# Designing a minibinder for a Castellaniella ferredoxin

The target is a ferredoxin, or possibly one domain of it, from an unclassified Castellaniella.

Target sequence: MYIILTSKPGVYSATIRIGGTPIETYQYLFYGRCKAVFSLVRIDADIKIDIVEDTPPHIRNVVSSKFLDHFDTLDEARAELNHLVHFGGLDAVLQRCEPSGAVA

Starting binder, 91 residues: MEEVLRHIGNKLPYFPEPVGDYIKLVVFRPNKKDPNLYDALVIYLDKKTGLFSASIEDVPEMSPDAELPPDYDEGLSLRGIFYILEQMEPR

Structure prediction before any mutation:
Amino acid sequence: MYIILTSKPGVYSATIRIGGTPIETYQYLFYGRCKAVFSLVRIDADIKIDIVEDTPPHIRNVVSSKFLDHFDTLDEARAELNHLVHFGGLDAVLQRCEPSGAVA
Amino acid sequence: MEEVLRHIGNKLPYFPEPVGDYIKLVVFRPNKKDPNLYDALVIYLDKKTGLFSASIEDVPEMSPDAELPPDYDEGLSLRGIFYILEQMEPR
């Protein structure tokens, strides 16, 4: 099953320690500014997600993936991302990036 | 808790209730896979520590009586609660 990890640059970063395989990563651009980073992650069971604030003192929250929407297929997860772009208006762009260089 | 309620606004139905040393909040959304169910997000704020506990379960109706299952997240800050809510809210 698949989940979508959301990070917001300058606000918080979402990362996984174990149990998930990052597949695809996207930057959500609004008027050319990156407002979010979405990572499509494959999981076999619910995992723990580290949510770390980007500003000092970098408060850490550990959140279960059970609060996230689960998708049966990668295509369903991709469709959810595309829905966010279409609903976000004309100046919202979803740009795929390399997992090693842009995964939040 | 006022920050959490302000964040939710009228995007999702919710029921706040003081419970001893805690403030309980139950937030609902329609279940995306089963139209006969709701996702019930159950949140407790510990007034002494200022930290939250949260879990989520499927329920057949929007009742404020939903309880935390044993496998809940604890020690959450306000950011943790906002992250969870952002994942549930319509975009």

The target's site includes a nonpolar surface formed by Y12, I51, V63, F67 and L68, along with charged residues such as K48, E53, K66 and D69. Every structure and outcome here is computed: a model's score for the interface decides each verdict, with no assay involved. Each mutant carries replacements in the binder and is compared with the baseline, the best design so far.

## Mutant 1

Q: What do the loop replacements Y72F and S77A do?

A: The mutant scores far below the baseline. Binder Y72 only grazes target K66, while binder S77 hydrogen-bonds to target N61. Both replacements remove a hydroxyl, and the model cannot place the mutant reliably. Either could be responsible.

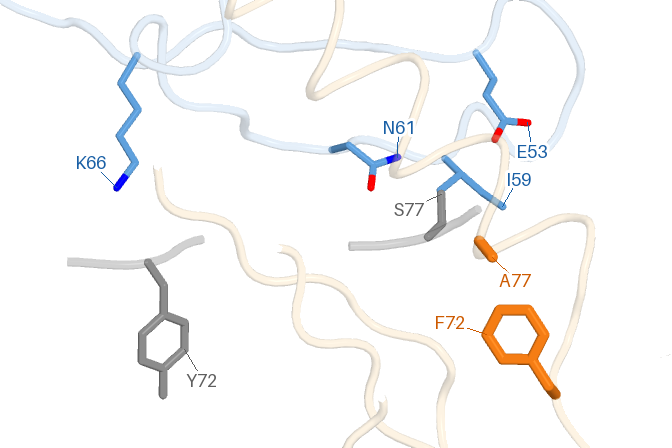
S77A and Y72F overlaid on the baseline pose near target N61 and K66, with old side chains gray, new ones orange and target residues blue. Here and below, any dashes link polar atoms that lie close in one sampled model; the text follows the consensus of the predictions, so the two can differ.

## Mutant 2

Q: How does A66V, in a loop, fare with D73E, in the fifth strand?

A: The score is essentially unchanged, so neither is kept. Binder position 66 has no lasting target contact. The longer E73 retains the salt bridge to target K48, trading a backbone hydrogen bond to target S64 and packing on V63 for packing on S64, K66 and F67.

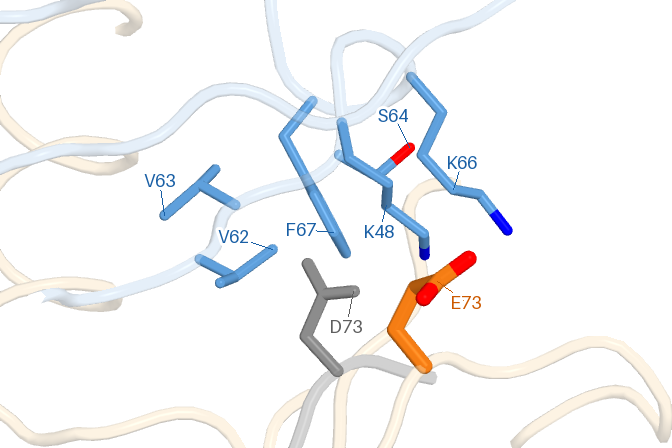
D73E beside target K48, S64, K66 and F67.

## Mutant 3

Q: What happens when Y72F joins the helix replacements Y83F and I84N?

A: The combination is computed to be highly unfavorable, and its pose is uncertain. In the baseline, binder Y83 lies against target Y12, I51, V63 and L68, and binder I84 against target V63 and F67. A polar asparagine may suit that greasy surface poorly, but no replacement is isolated.

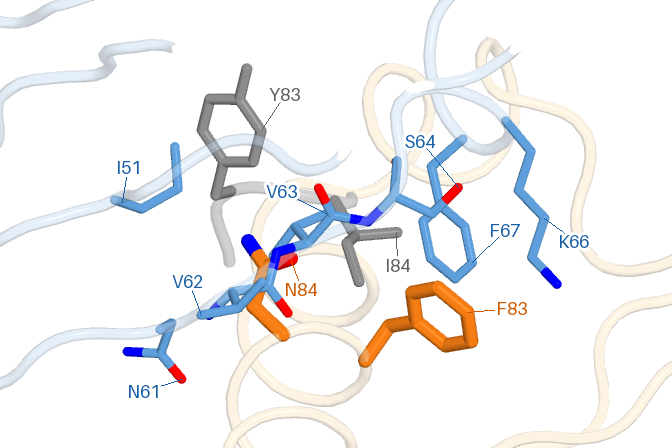
Y83F and I84N overlaid on the baseline pose near target I51, V63 and F67.

## Mutant 4

Q: What is the effect of I56P in the fourth strand?

A: It is predicted to diminish binding. Proline still touches target K66 and F67, and binder K32 gains a salt bridge to target E80. However, binder S55 loses its hydrogen bond to target K66, and binder D73 leaves target V63. Lacking a backbone NH, proline may distort the strand.

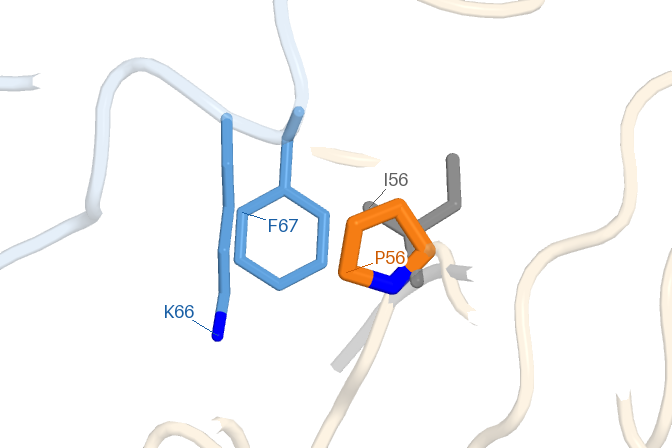
I56P beside target K66 and F67.

## Mutant 5

Q: What follows from E2S, in a loop, and P16V, in the first strand?

A: The mutant scores above the baseline and replaces it. Neither position touches the target consistently, so contacts do not explain the gain. Valine generally suits strands better than proline, which might help the fold.

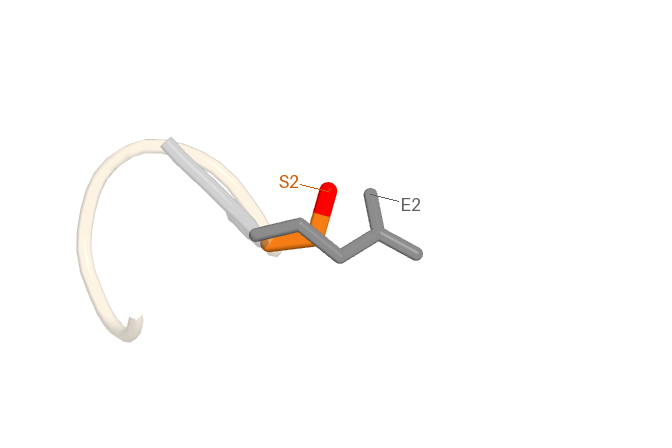
E2S, with no target residue close enough to draw.

## Mutant 6

Q: How does L76T, in the fifth strand, compare?

A: It is far inferior by the score. Binder L76 brushes target N61, V62 and V63, whereas threonine brushes only V62. Binder S55, I56 and D71 lose interactions with target K66, although new contacts form elsewhere. The larger, nonpolar leucine may support the binder's local shape.

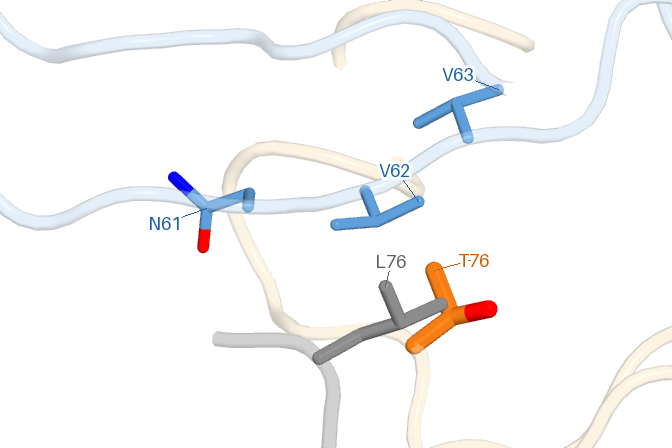
L76T beside target N61, V62 and V63.

## Mutant 7

Q: What does D73E do alone on the present baseline?

A: The predicted effect is positive, making this the new baseline. Glutamate keeps the salt bridge to target K48, and its extra methylene plausibly helps it pack on target S64, K66 and F67. Binder Y83 gains a hydrogen bond to the target's T6 backbone, while binder S55, I56 and D71 lose interactions with target K66. Mutant 2 also carried A66V and lacked E2S and P16V, so the benefit seems to depend on context.

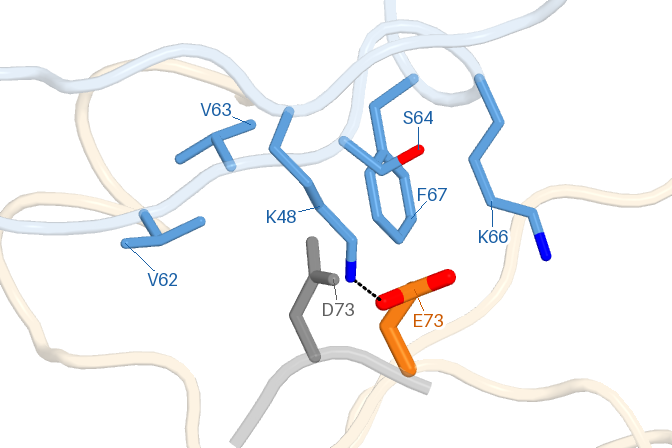
D73E beside target K48, S64, K66 and F67.

## Mutant 8

Q: What comes of Y83V in the helix?

A: The mutant scores below the baseline. Valine still meets target Y12 and I51, but loses tyrosine's packing on target T6 and its hydrogen bond to that backbone. The position appears to need both reach and a polar tip.

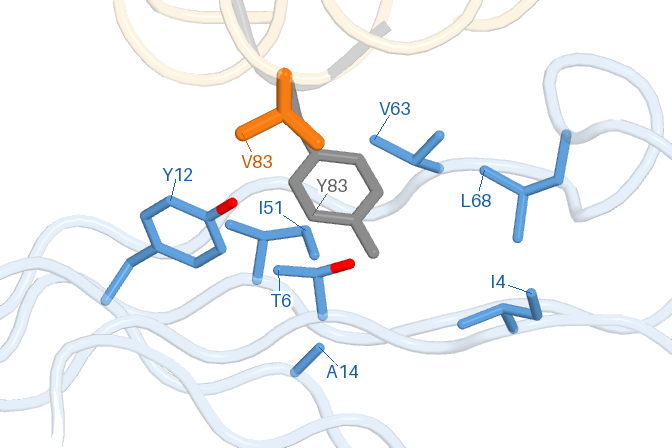
Y83V beside target T6, Y12 and I51.

## Mutant 9

Q: What does the loop replacement S77L do?

A: It is predicted to diminish binding sharply, and no dependable pose emerges. Leucine cannot form serine's side-chain hydrogen bond to target N61. Since mutant 1 carried the small alanine here, the missing hydroxyl is a more consistent explanation than bulk alone.

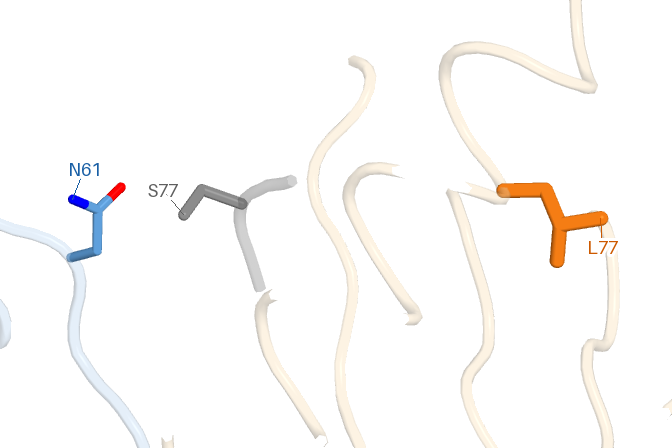
S77L overlaid on the baseline pose near target N61.

## Mutant 10

Q: How do the loop replacements L12M and P69A fare with E17R in the first strand?

A: The mutant is superior by the score and becomes the baseline. None of these positions holds a stable target contact, but binder E73 gains a salt bridge to target K66. The benefit is presumably indirect and cannot be assigned to one replacement.

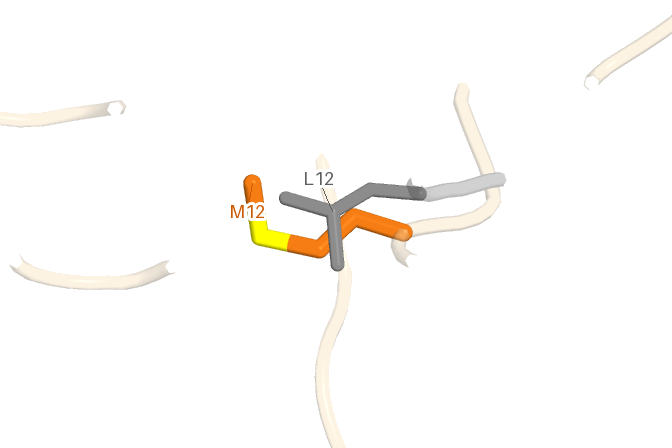
L12M, with no target residue close enough to draw.

## Mutant 11

Q: What is the effect of Q87F in the helix?

A: It is computed to be unfavorable. Binder Q87 hydrogen-bonds to target T6 and rests on target L68. Phenylalanine keeps L68 and adds target I51, but loses the hydrogen bond. This spot may prefer a polar group to extra nonpolar surface.

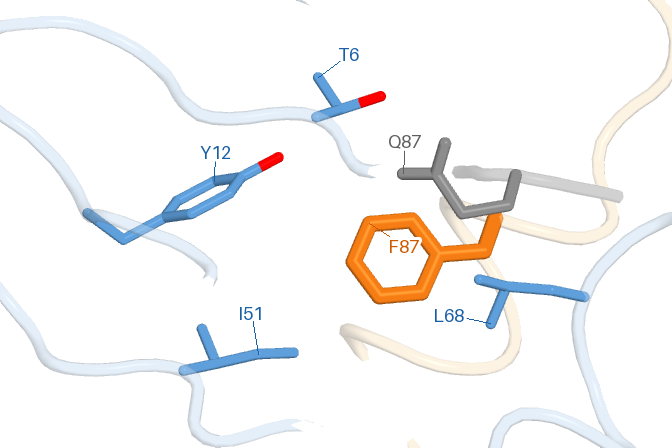
Q87F beside target T6, I51 and L68.

## Mutant 12

Q: How does R79Y, in the helix, compare?

A: It scores level with the baseline and is not adopted. Both side chains lie against target Y12, I51 and N61. Tyrosine trades the salt bridge to target E53 for packing there and a hydrogen bond to the target's V11 backbone, apparently an even exchange.

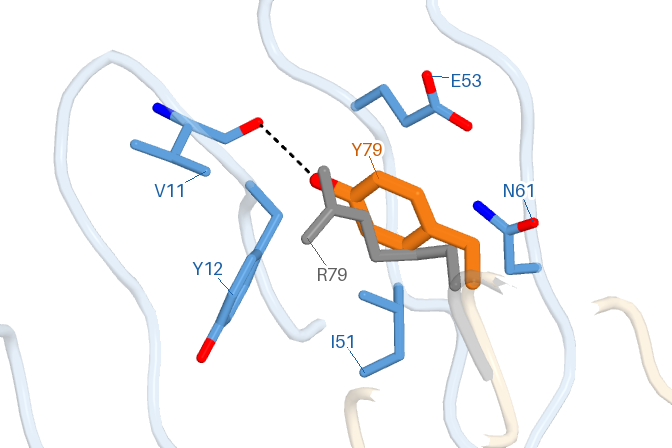
R79Y beside target V11, Y12, I51, E53 and N61.

## Mutant 13

Q: What happens with E73Y and Q87Y together?

A: The predicted effect is strongly negative. Binder Y73 packs on target V62, V63, S64 and F67 but forfeits the salt bridges to target K48 and K66. Binder Y87 adds hydrogen bonds to the target's I4 and T6 backbone, while binder R79 loses its salt bridge to target E53. The bulky rings may displace neighboring contacts, though their effects cannot be separated.

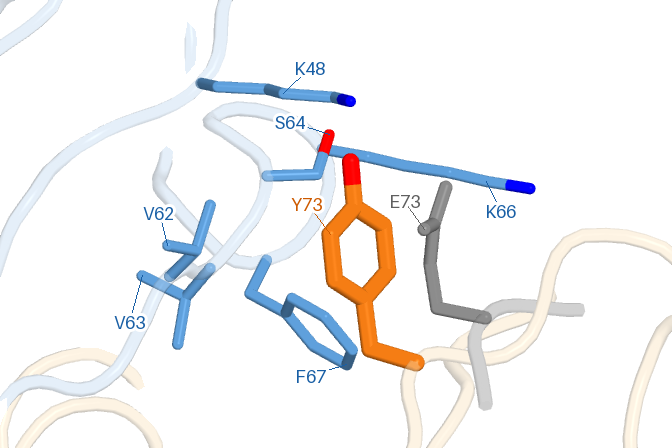
E73Y beside target K48, V63, S64, K66 and F67.

## Mutant 14

Q: What follows from pairing K32H, in a loop, with Q87N?

A: The predicted effect is neutral, and the baseline stays. Binder H32 hydrogen-bonds to target D69, replacing salt bridges to target D69 and E80. The shorter N87 keeps target L68 but loses the hydrogen bond to target T6, suggesting that bond is dispensable here.

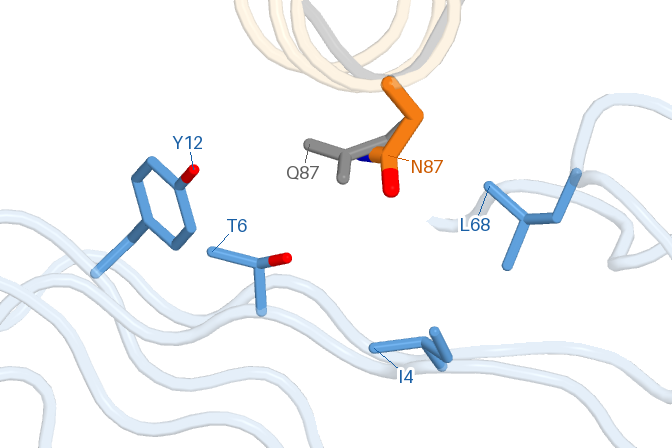
Q87N beside target T6 and L68.

## Mutant 15

Q: What does Q87K do?

A: The score hardly moves, so it is not kept. Lysine preserves the hydrogen bond to target T6 and the packing on L68, and also bonds to the target's I4 backbone. Its flexible chain and polar tip seem to stand in for glutamine's.

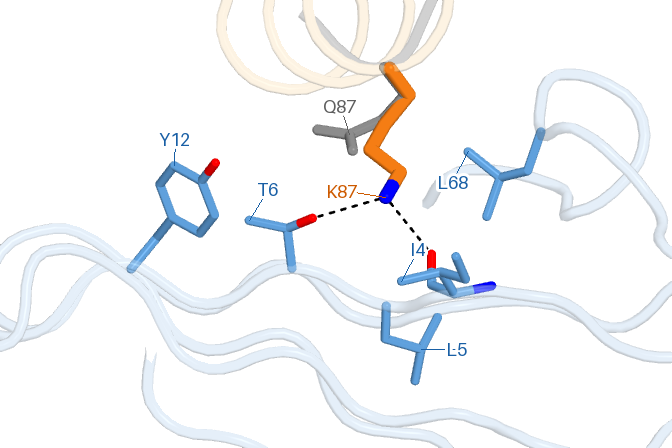
Q87K beside target I4, T6 and L68.

## Mutant 16

Q: How do K32R and Q87I fare together?

A: The mutant is inferior by the score. Binder R32 keeps the salt bridge to target D69 and reaches target H70 and F71, but loses target E80. Binder I87 touches only target L68. A nonpolar residue at 87 being costly would fit mutant 11, but K32R may contribute.

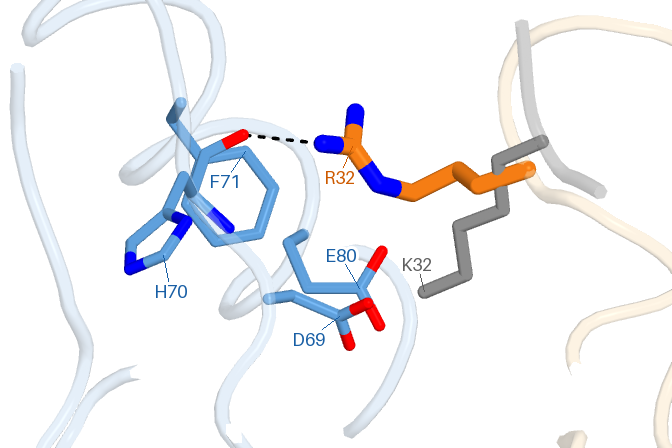
K32R beside target D69, H70, F71 and E80.

## Mutant 17

Q: What comes of I8L, in a loop, with the strand replacements D46N and E73V?

A: The mutant ties with the baseline, which stands. Binder positions 8 and 46 lack persistent target contacts. V73 touches only target F67, giving up the salt bridges, but binder I56 and E57 now engage target K66. That may compensate, so an acid at 73 does not appear essential.

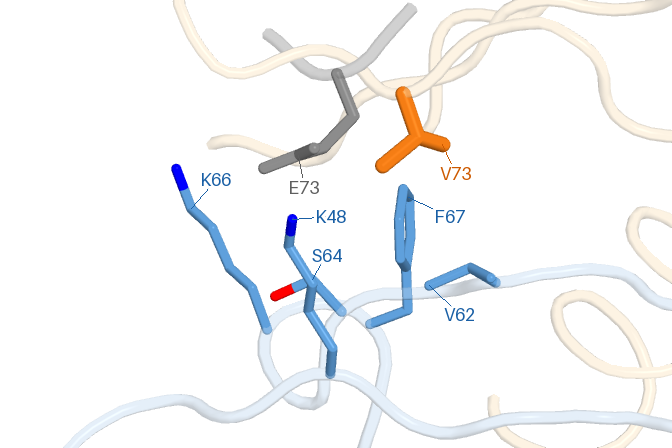
E73V beside target K48, K66 and F67.

## Mutant 18

Q: What do the helix replacements R79W and I84Y do with R91S at the C-terminus?

A: They are computed to be very unfavorable, leaving the pose unresolved. In the baseline, binder R79 pairs with target E53, I84 packs on target V63 and F67, and R91 rests on target H83, L84 and F87. Larger rings may crowd the helix face while serine sheds packing, but the cause is not isolated.

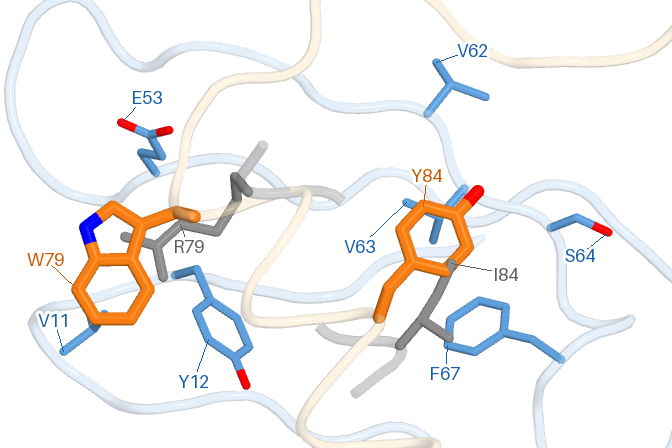
R79W and I84Y overlaid on the baseline pose near target Y12, E53, V63 and F67.

## The final design

The best design is mutant 10, carrying E2S, L12M, P16V, E17R, P69A and D73E. It scores far above the starting binder, and its interface is predicted with confidence.

Final sequence: MSEVLRHIGNKMPYFVRPVGDYIKLVVFRPNKKDPNLYDALVIYLDKKTGLFSASIEDVPEMSPDAELAPDYEEGLSLRGIFYILEQMEPR

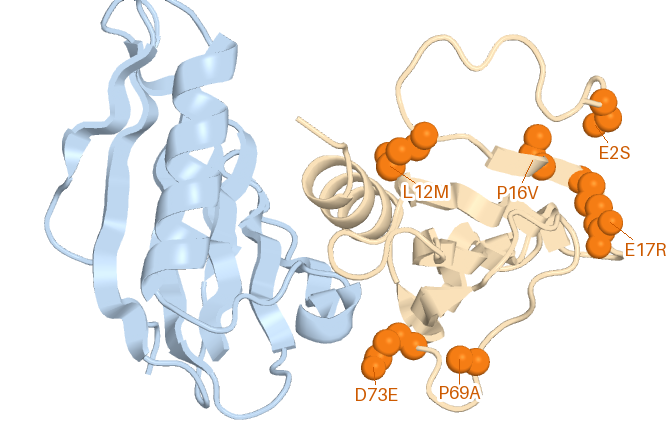
The final complex, with the target pale blue, the binder pale orange and side chains that differ from the start as orange spheres.

## What this target wants from a binder

The predictions favor nonpolar cover for target F67, supplied by binder L41, A54, I56 and I84. They favor tyrosine at binder 83, reaching target T6 across Y12 and I51, and serine at 77, hydrogen-bonding to target N61. Binder 79 accepts arginine or tyrosine, while 87 does best with polar glutamine, lysine or asparagine.

Complementary charges complete the modelled interface. Binder E73 meets target K48 and K66, although valine is tolerated there in one combination. Binder R29 and K32 meet target D69, K33 meets target D72, and E86 meets target K8.

The predictions argue against proline at binder 56, threonine at 76, leucine at 77, valine at 83 and phenylalanine at 87, and less certainly against adding several bulky rings together. Extra contacts alone do not ensure a better score, and positions away from the interface are worth exploring, since all but one of the retained replacements lie there.